A binder for this site on shikimate kinase, from an unclassified member of the Bdellovibrionales, has a mixed surface to satisfy. Greasy side chains lie among acidic and basic ones, so it must cover the hydrophobic patches without burying charges that have no partner. Every structure and binding effect described here is computed, not measured.

The target sequence: MIVFLCGFSGAGKTYLLKNLKQSTTDTNWCFFDLDEEIEKQNGVPIWQIVNESGISHFRKLETLQLKKVLKETVSNNCLVALGGGTLDLNFELIENTAEAKLVWLDISFERCFARISGDNLRPLVILGKEKLEQLYVQRCANYQKADLILSKSQIENVKKLNQLIDLLK

The starting minibinder, 64 residues long: QPIAAFESEQEFIEFLETERAGAPFIRFMQKALKKNGVDVEAFFELLGKNIQAAFELFRKLQSR

Each variant is compared with the parent, the best design so far, and all substitutions are in the binder.

## A4V in the opening loop

Binder Ala4 hydrogen-bonds through its backbone to target Asn51. True or false: A4V changes predicted binding very little?

True. Val4 rests against Asn51 but loses the hydrogen bond, perhaps an even trade. The starting design remains the parent.

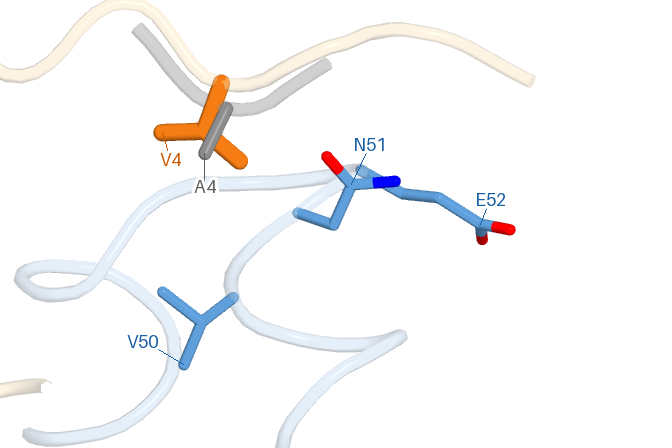
A4V beside target Val50, Asn51 and Glu52, with the old side chain gray, the new one orange and target residues blue. Throughout, dashed lines are the polar contacts of just the one model drawn; the description keeps to bonds found in a majority of the models.

## A21D before helix 2

Binder Ala21 sits against target Ile46 and Trp47. What does A21D do to binding?

Essentially nothing, the model predicts. Asp21 leaves that hydrophobic pair and grazes target Arg115, while a new hydrogen bond from the backbone of binder Gly22 to target Asn120 may compensate.

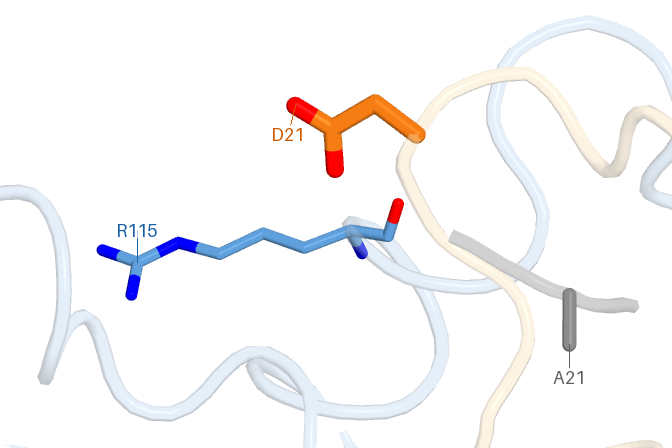
A21D near target Arg115, with the old binder laid onto the new pose.

## F6I in the opening loop

Binder Phe6 leans on target Val50. Does F6I outperform the parent in predicted binding?

No, they are on par. Ile6 reaches the same valine, suggesting that this contact needs no aromatic ring.

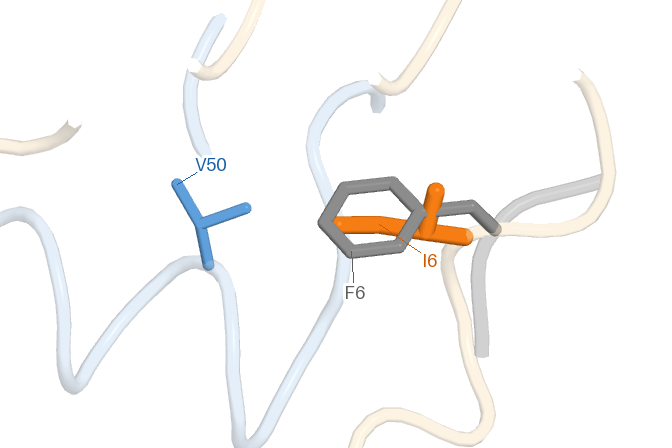
F6I beside target Val50.

## F6L/Q30V/E45L across the binder

Binder Phe6 contacts target Val50, Gln30 brushes target Asn120 and Pro123, and Glu45 lies against target Ile126. Does F6L/Q30V/E45L tighten or loosen the modelled complex?

Neither. Leu45 keeps the Ile126 contact, Leu6 only skims Val50, and Val30 has no steady partner. The faded contacts may contribute little, or the effects may cancel.

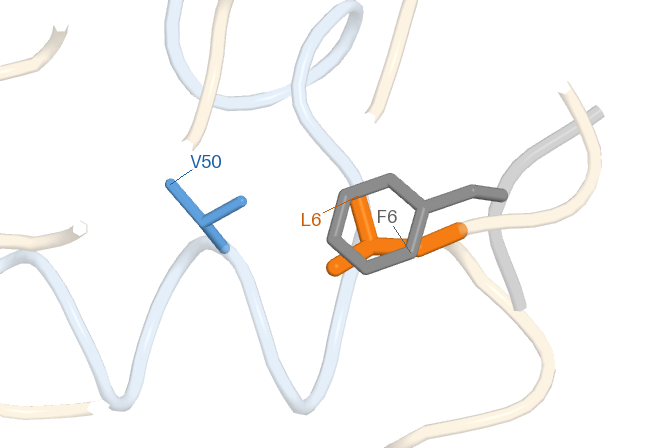
F6L beside target Val50.

## Q30K in helix 2

Binder Gln30 only just reaches target Asn120 and Pro123. True or false: Q30K leaves computed binding about where it is?

True. Lys30 grazes target Asp119 and Asn120 without forming a salt bridge, which may be why the added charge earns nothing.

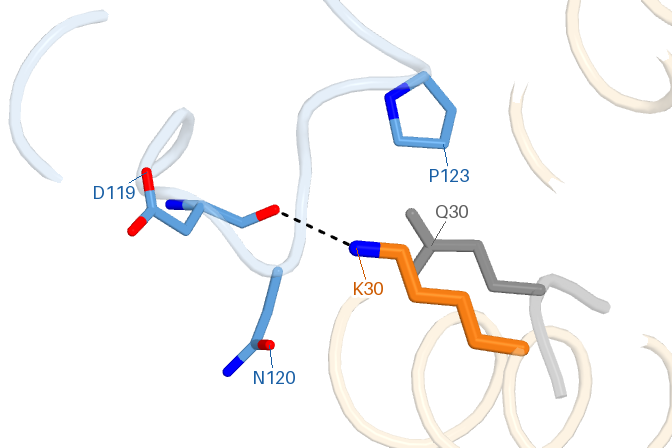
Q30K near target Asp119, Asn120 and Pro123.

## P2K near the N-terminus

Binder Pro2 rests on target Glu52. How does P2K affect binding?

It has no appreciable predicted effect. Lys2 makes a backbone hydrogen bond to target Asn51 but does not pair with Glu52. Nearby opposite charges do not guarantee a salt bridge.

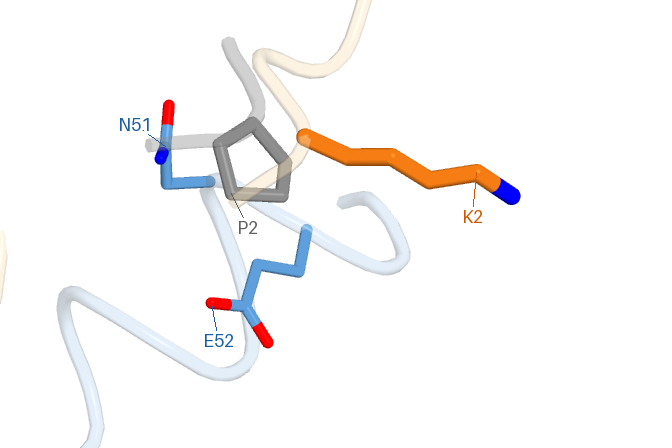
P2K beside target Asn51 and Glu52.

## E14T in helix 1

Binder Glu14 meets three target residues: it forms a salt bridge with Arg59, touches Leu135 and sits near the like-charged Asp88. Is E14T predicted to beat the parent?

No, the two are level. Thr14 scarcely reaches any of the three, so an attraction and a repulsion probably disappear together.

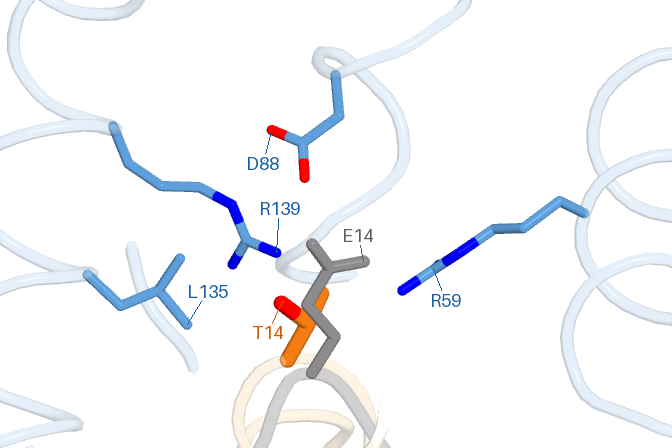
E14T among target Arg59, Asp88, Leu135 and Arg139.

## E17K in helix 1

Binder Glu17 nestles among target Phe8, Ser9, Leu132 and Leu135, with hydrogen bonds to Ser9 and a salt bridge to target Arg139. In the model, does E17K tighten or loosen the complex?

It loosens it greatly, leaving no reliable pose. A plausible cause is the positive charge brought toward Arg139 in a partly hydrophobic pocket.

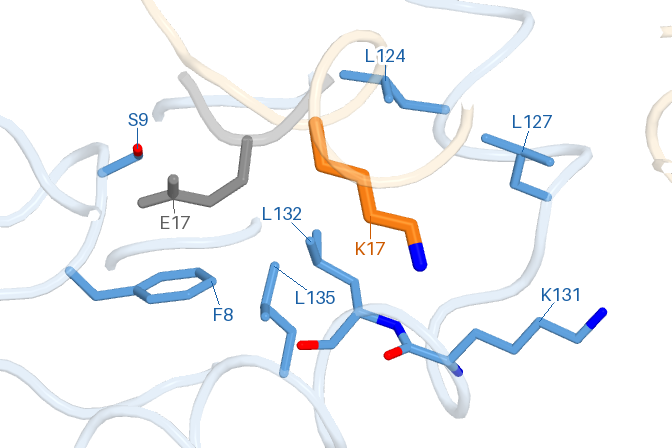
E17K with target residues including Phe8, Ser9, Leu132 and Leu135.

## Q30I/E41D/F44P in helices 2 and 3

Binder Gln30 makes only glancing contacts, Glu41 pairs with target Arg122 and touches target Ile126, and Phe44 covers target Pro123 and Leu127. True or false: Q30I/E41D/F44P hardly alters predicted binding?

False; it deteriorates, and the binder's placement becomes uncertain. Proline disrupts helices, making F44P a natural suspect, but the three effects cannot be separated.

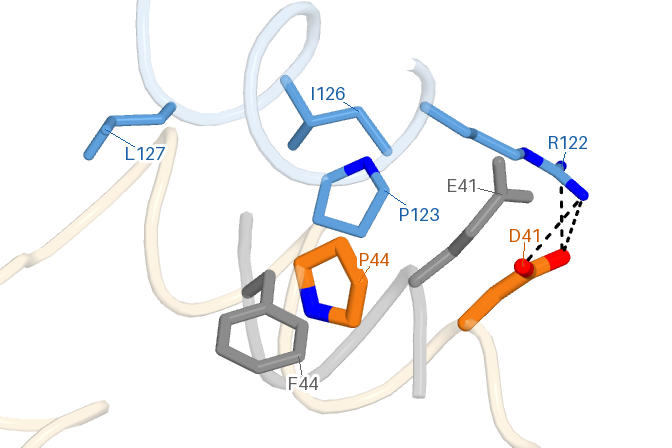
F44P and E41D near target Arg122, Pro123, Ile126 and Leu127.

## E17D/E19D/L47Y across the binder

Binder Glu17 links target Ser9 and Arg139, Glu19 forms a salt bridge with target Lys13, and Leu47 touches target Leu127. What does E17D/E19D/L47Y do to computed binding?

It impairs it severely, and no trustworthy pose emerges. The shorter aspartates may miss their partners, or the tyrosine may crowd the interface.

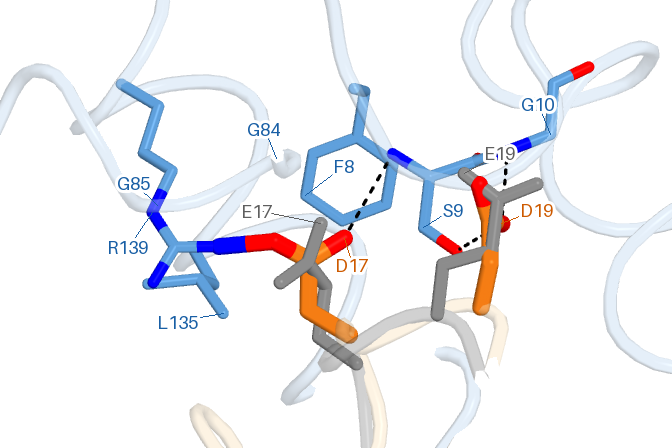
E17D and E19D with target residues including Phe8, Ser9, Gly84 and Arg139.

## E9D/A21I/F28M from helix 1 to helix 2

Binder Glu9 pairs with target Lys131, Ala21 meets target Ile46 and Trp47, and Phe28 has no lasting contact. Does E9D/A21I/F28M outperform the parent?

No, it is predicted to bind less well. Without a dependable pose, a weakened salt bridge or crowding by Ile21 is only a guess.

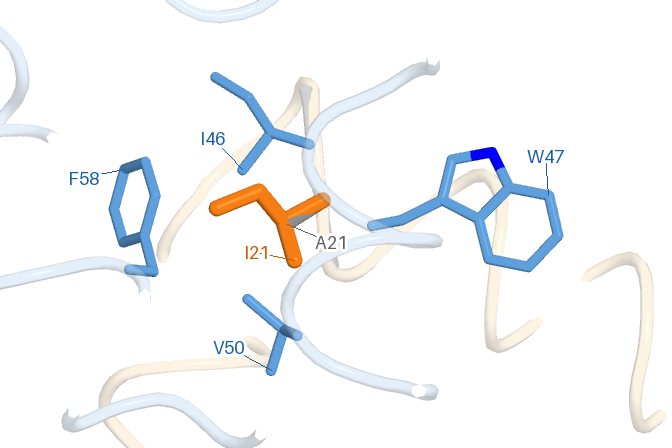
A21I among target Ile46, Trp47, Val50 and Phe58.

## E17L in helix 1

Binder Glu17 combines close packing with polar bonds to target Ser9 and Arg139. Does E17L tighten or loosen the modelled complex?

Neither. Leu17 gives up the salt bridge and side-chain hydrogen bonds, but keeps the backbone bond to Ser9 and still fits against target Phe8 and Leu132. Leucine costs less to remove from water, which may offset the losses.

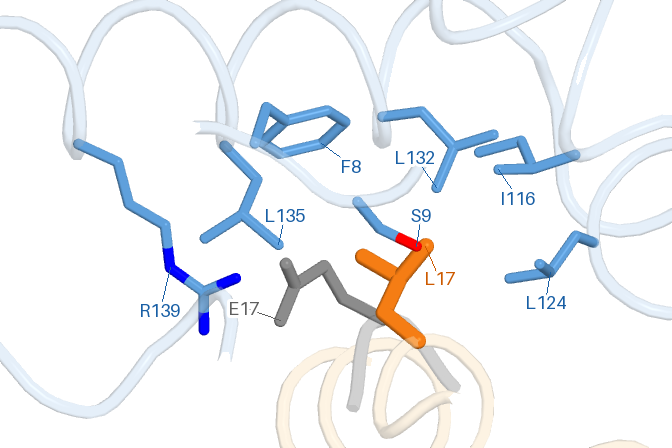
E17L with target residues including Phe8, Ser9, Leu132 and Arg139.

## A4L/E9N/I26R across the binder

Binder Ala4 hydrogen-bonds to target Asn51, Glu9 pairs with target Lys131, and Ile26 lies on target Pro123 and Leu127. True or false: A4L/E9N/I26R makes little difference?

False; predicted binding weakens and the pose is unresolved. Arginine on a hydrophobic patch could be responsible, as could the loss of Glu9's charge.

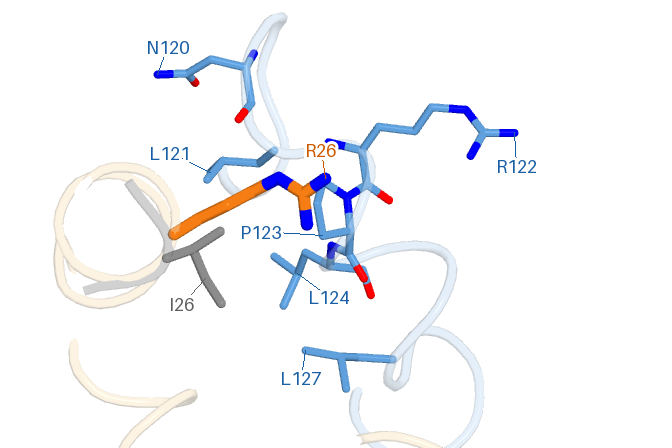
I26R near target Arg122, Pro123 and Leu127, with the variant laid onto the earlier design's pose.

## Q10R/L16M/F25T in helices 1 and 2

Binder Gln10 skims target Leu135 and Gln138, Leu16 presses on target Leu124 and Leu127, and Phe25 grazes target Trp47 and Asn51. How does Q10R/L16M/F25T affect predicted binding?

Hardly at all. Met16 keeps both leucine contacts, while Arg10 and Thr25 hydrogen-bond to Gln138 and Asn51, respectively. Such bonds may gain little because they replace bonds to water.

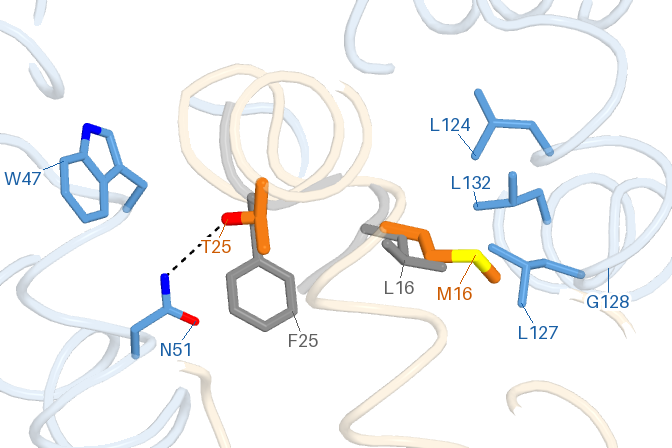
L16M and F25T with target residues including Trp47, Asn51, Leu124 and Leu127.

## A23M in helix 2

Binder Ala23 makes no consistent contact with the target. Is A23M expected to bind better than the parent?

Yes, and it becomes the new parent. Met23 reaches target Ile116, Ser117 and Leu124. Its long, flexible side chain probably covers a largely hydrophobic patch that alanine is too short to use.

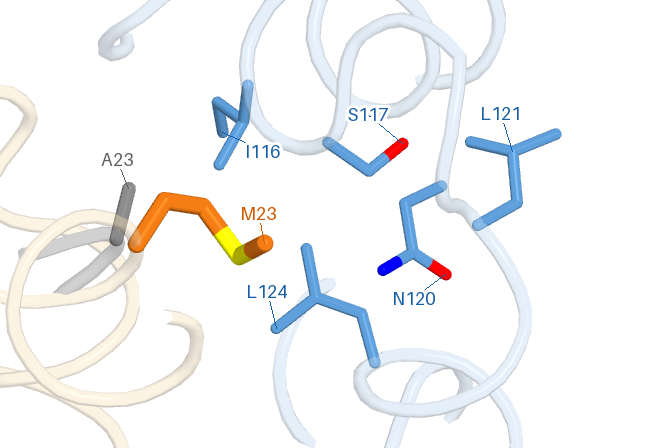
A23M with target residues including Ile116, Ser117 and Leu124.

## E17Q in helix 1

In the Met23 parent, binder Glu17 still bonds to target Ser9 and Arg139. Does E17Q tighten or loosen the computed complex?

It loosens it sharply. Gln17 loses that network and merely brushes target Leu132. Lost charge alone is an unlikely explanation, since leucine is tolerated in the earlier parent. Glutamine may offer neither glutamate's salt bridge nor leucine's easy burial.

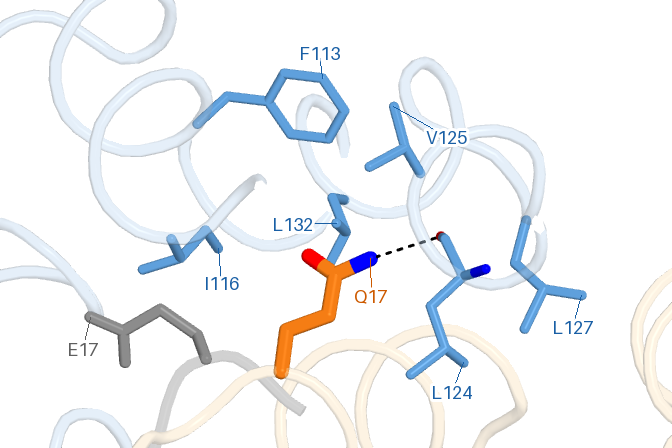
E17Q near target Leu124, Leu127 and Leu132, with the old binder laid onto the new pose.

## A4L/F15M/F25I across the binder

In this parent, binder Ala4 grazes target Asn51, Phe15 contacts target Trp47 and Val50, and Phe25 also rests on Trp47. True or false: A4L/F15M/F25I changes predicted binding very little?

False; it improves, and all three substitutions carry forward. Leu4 makes a backbone-to-backbone hydrogen bond with Asn51 and touches target Ser53. Met15 keeps Val50, and Ile25 spans Trp47, Val50 and Asn51. Together they may seat the binder more snugly along this target helix.

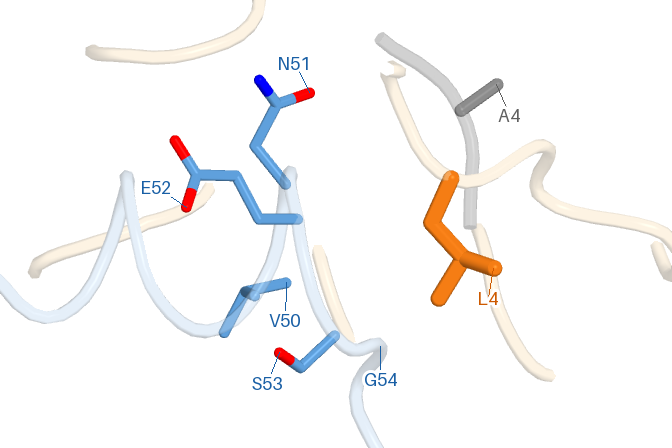
A4L beside target Val50 through Gly54.

## M15F in helix 1

Binder Met15 sits against target Val50. What does restoring phenylalanine with M15F do to modelled binding?

It impairs it, so Met15 stays. Phe15 still touches Val50, but binder Phe6 and Ile25 lose that residue, and Ile25 also loses target Asn51. This reversal isolates a contribution from methionine, whose flexibility probably lets its neighbours settle closer.

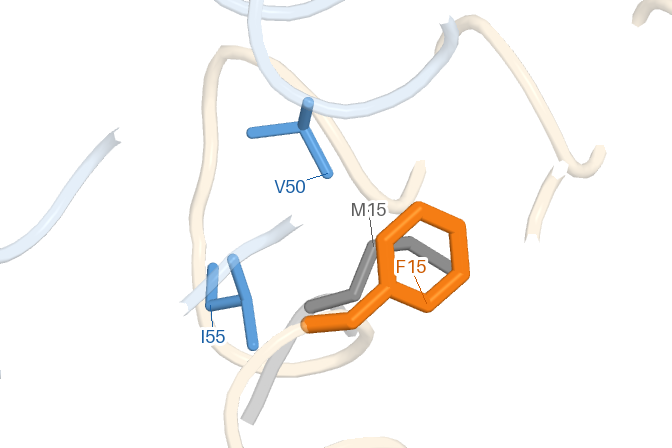
M15F beside target Val50 and Ile55.

## F28W in helix 2

Binder Phe28 has no stable partner on the target. Does F28W outperform the parent in predicted binding?

Yes, and it is kept. Trp28 lies against target Trp47 and Asn51, although binder Ile25 gives up target Val50. The larger indole ring appears to cross a gap that phenylalanine cannot.

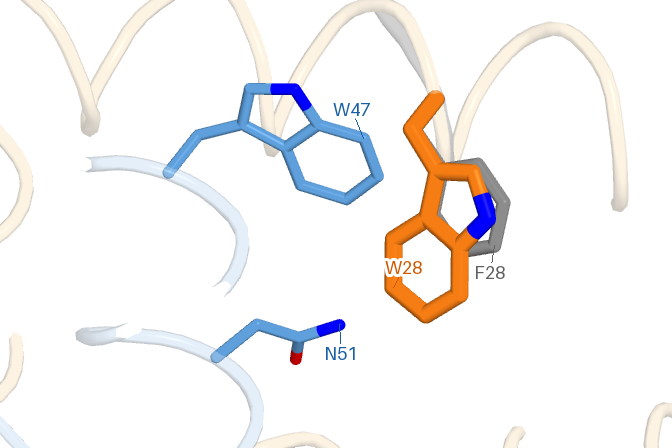
F28W beside target Trp47 and Asn51.

## What this target wants

The best design overall carries A4L/F15M/A23M/F25I/F28W. It is predicted to bind far better than the start, with a confidently modelled interface.

Its sequence: QPILAFESEQEFIEMLETERAGMPIIRWMQKALKKNGVDVEAFFELLGKNIQAAFELFRKLQSR

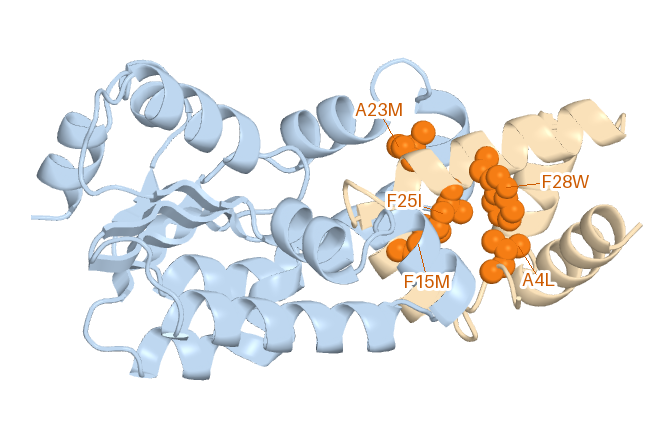
The final complex, with the target pale blue, the binder pale orange and side chains that differ from the start as orange spheres.

The predictions favor hydrophobic coverage of two regions. Around target Trp47, Val50 and Asn51, they prefer flexible methionine to phenylalanine at binder position 15, and a large tryptophan at 28. Binder Leu4 and Ile25 also sit here, though their individual worth is unresolved. In the second region, binder Met23 has the length to reach target Ile116 and Leu124, while binder Phe12, Leu16, Ile26, Phe44 and Leu47 cover target Pro123, Leu124 and Leu127.

Charged residues complete the modelled interface. Binder Glu17 engages target Ser9 and Arg139, and leucine is the only replacement tried there that holds level. Binder Glu9, Glu14 and Glu41 pair with target Lys131, Arg59 and Arg122, respectively, and binder Arg20 with target Glu36 and Glu39.

The predictions argue strongly against lysine or glutamine at binder position 17. They also suggest caution with shortened acids, proline in helix 3 and arginine at 26, though these appear only in combinations. Single substitutions at 2, 4, 6, 14, 21 and 30 make little computed difference. What the predictions reward here is keeping the polar network while giving nonpolar side chains the reach and shape to meet the target.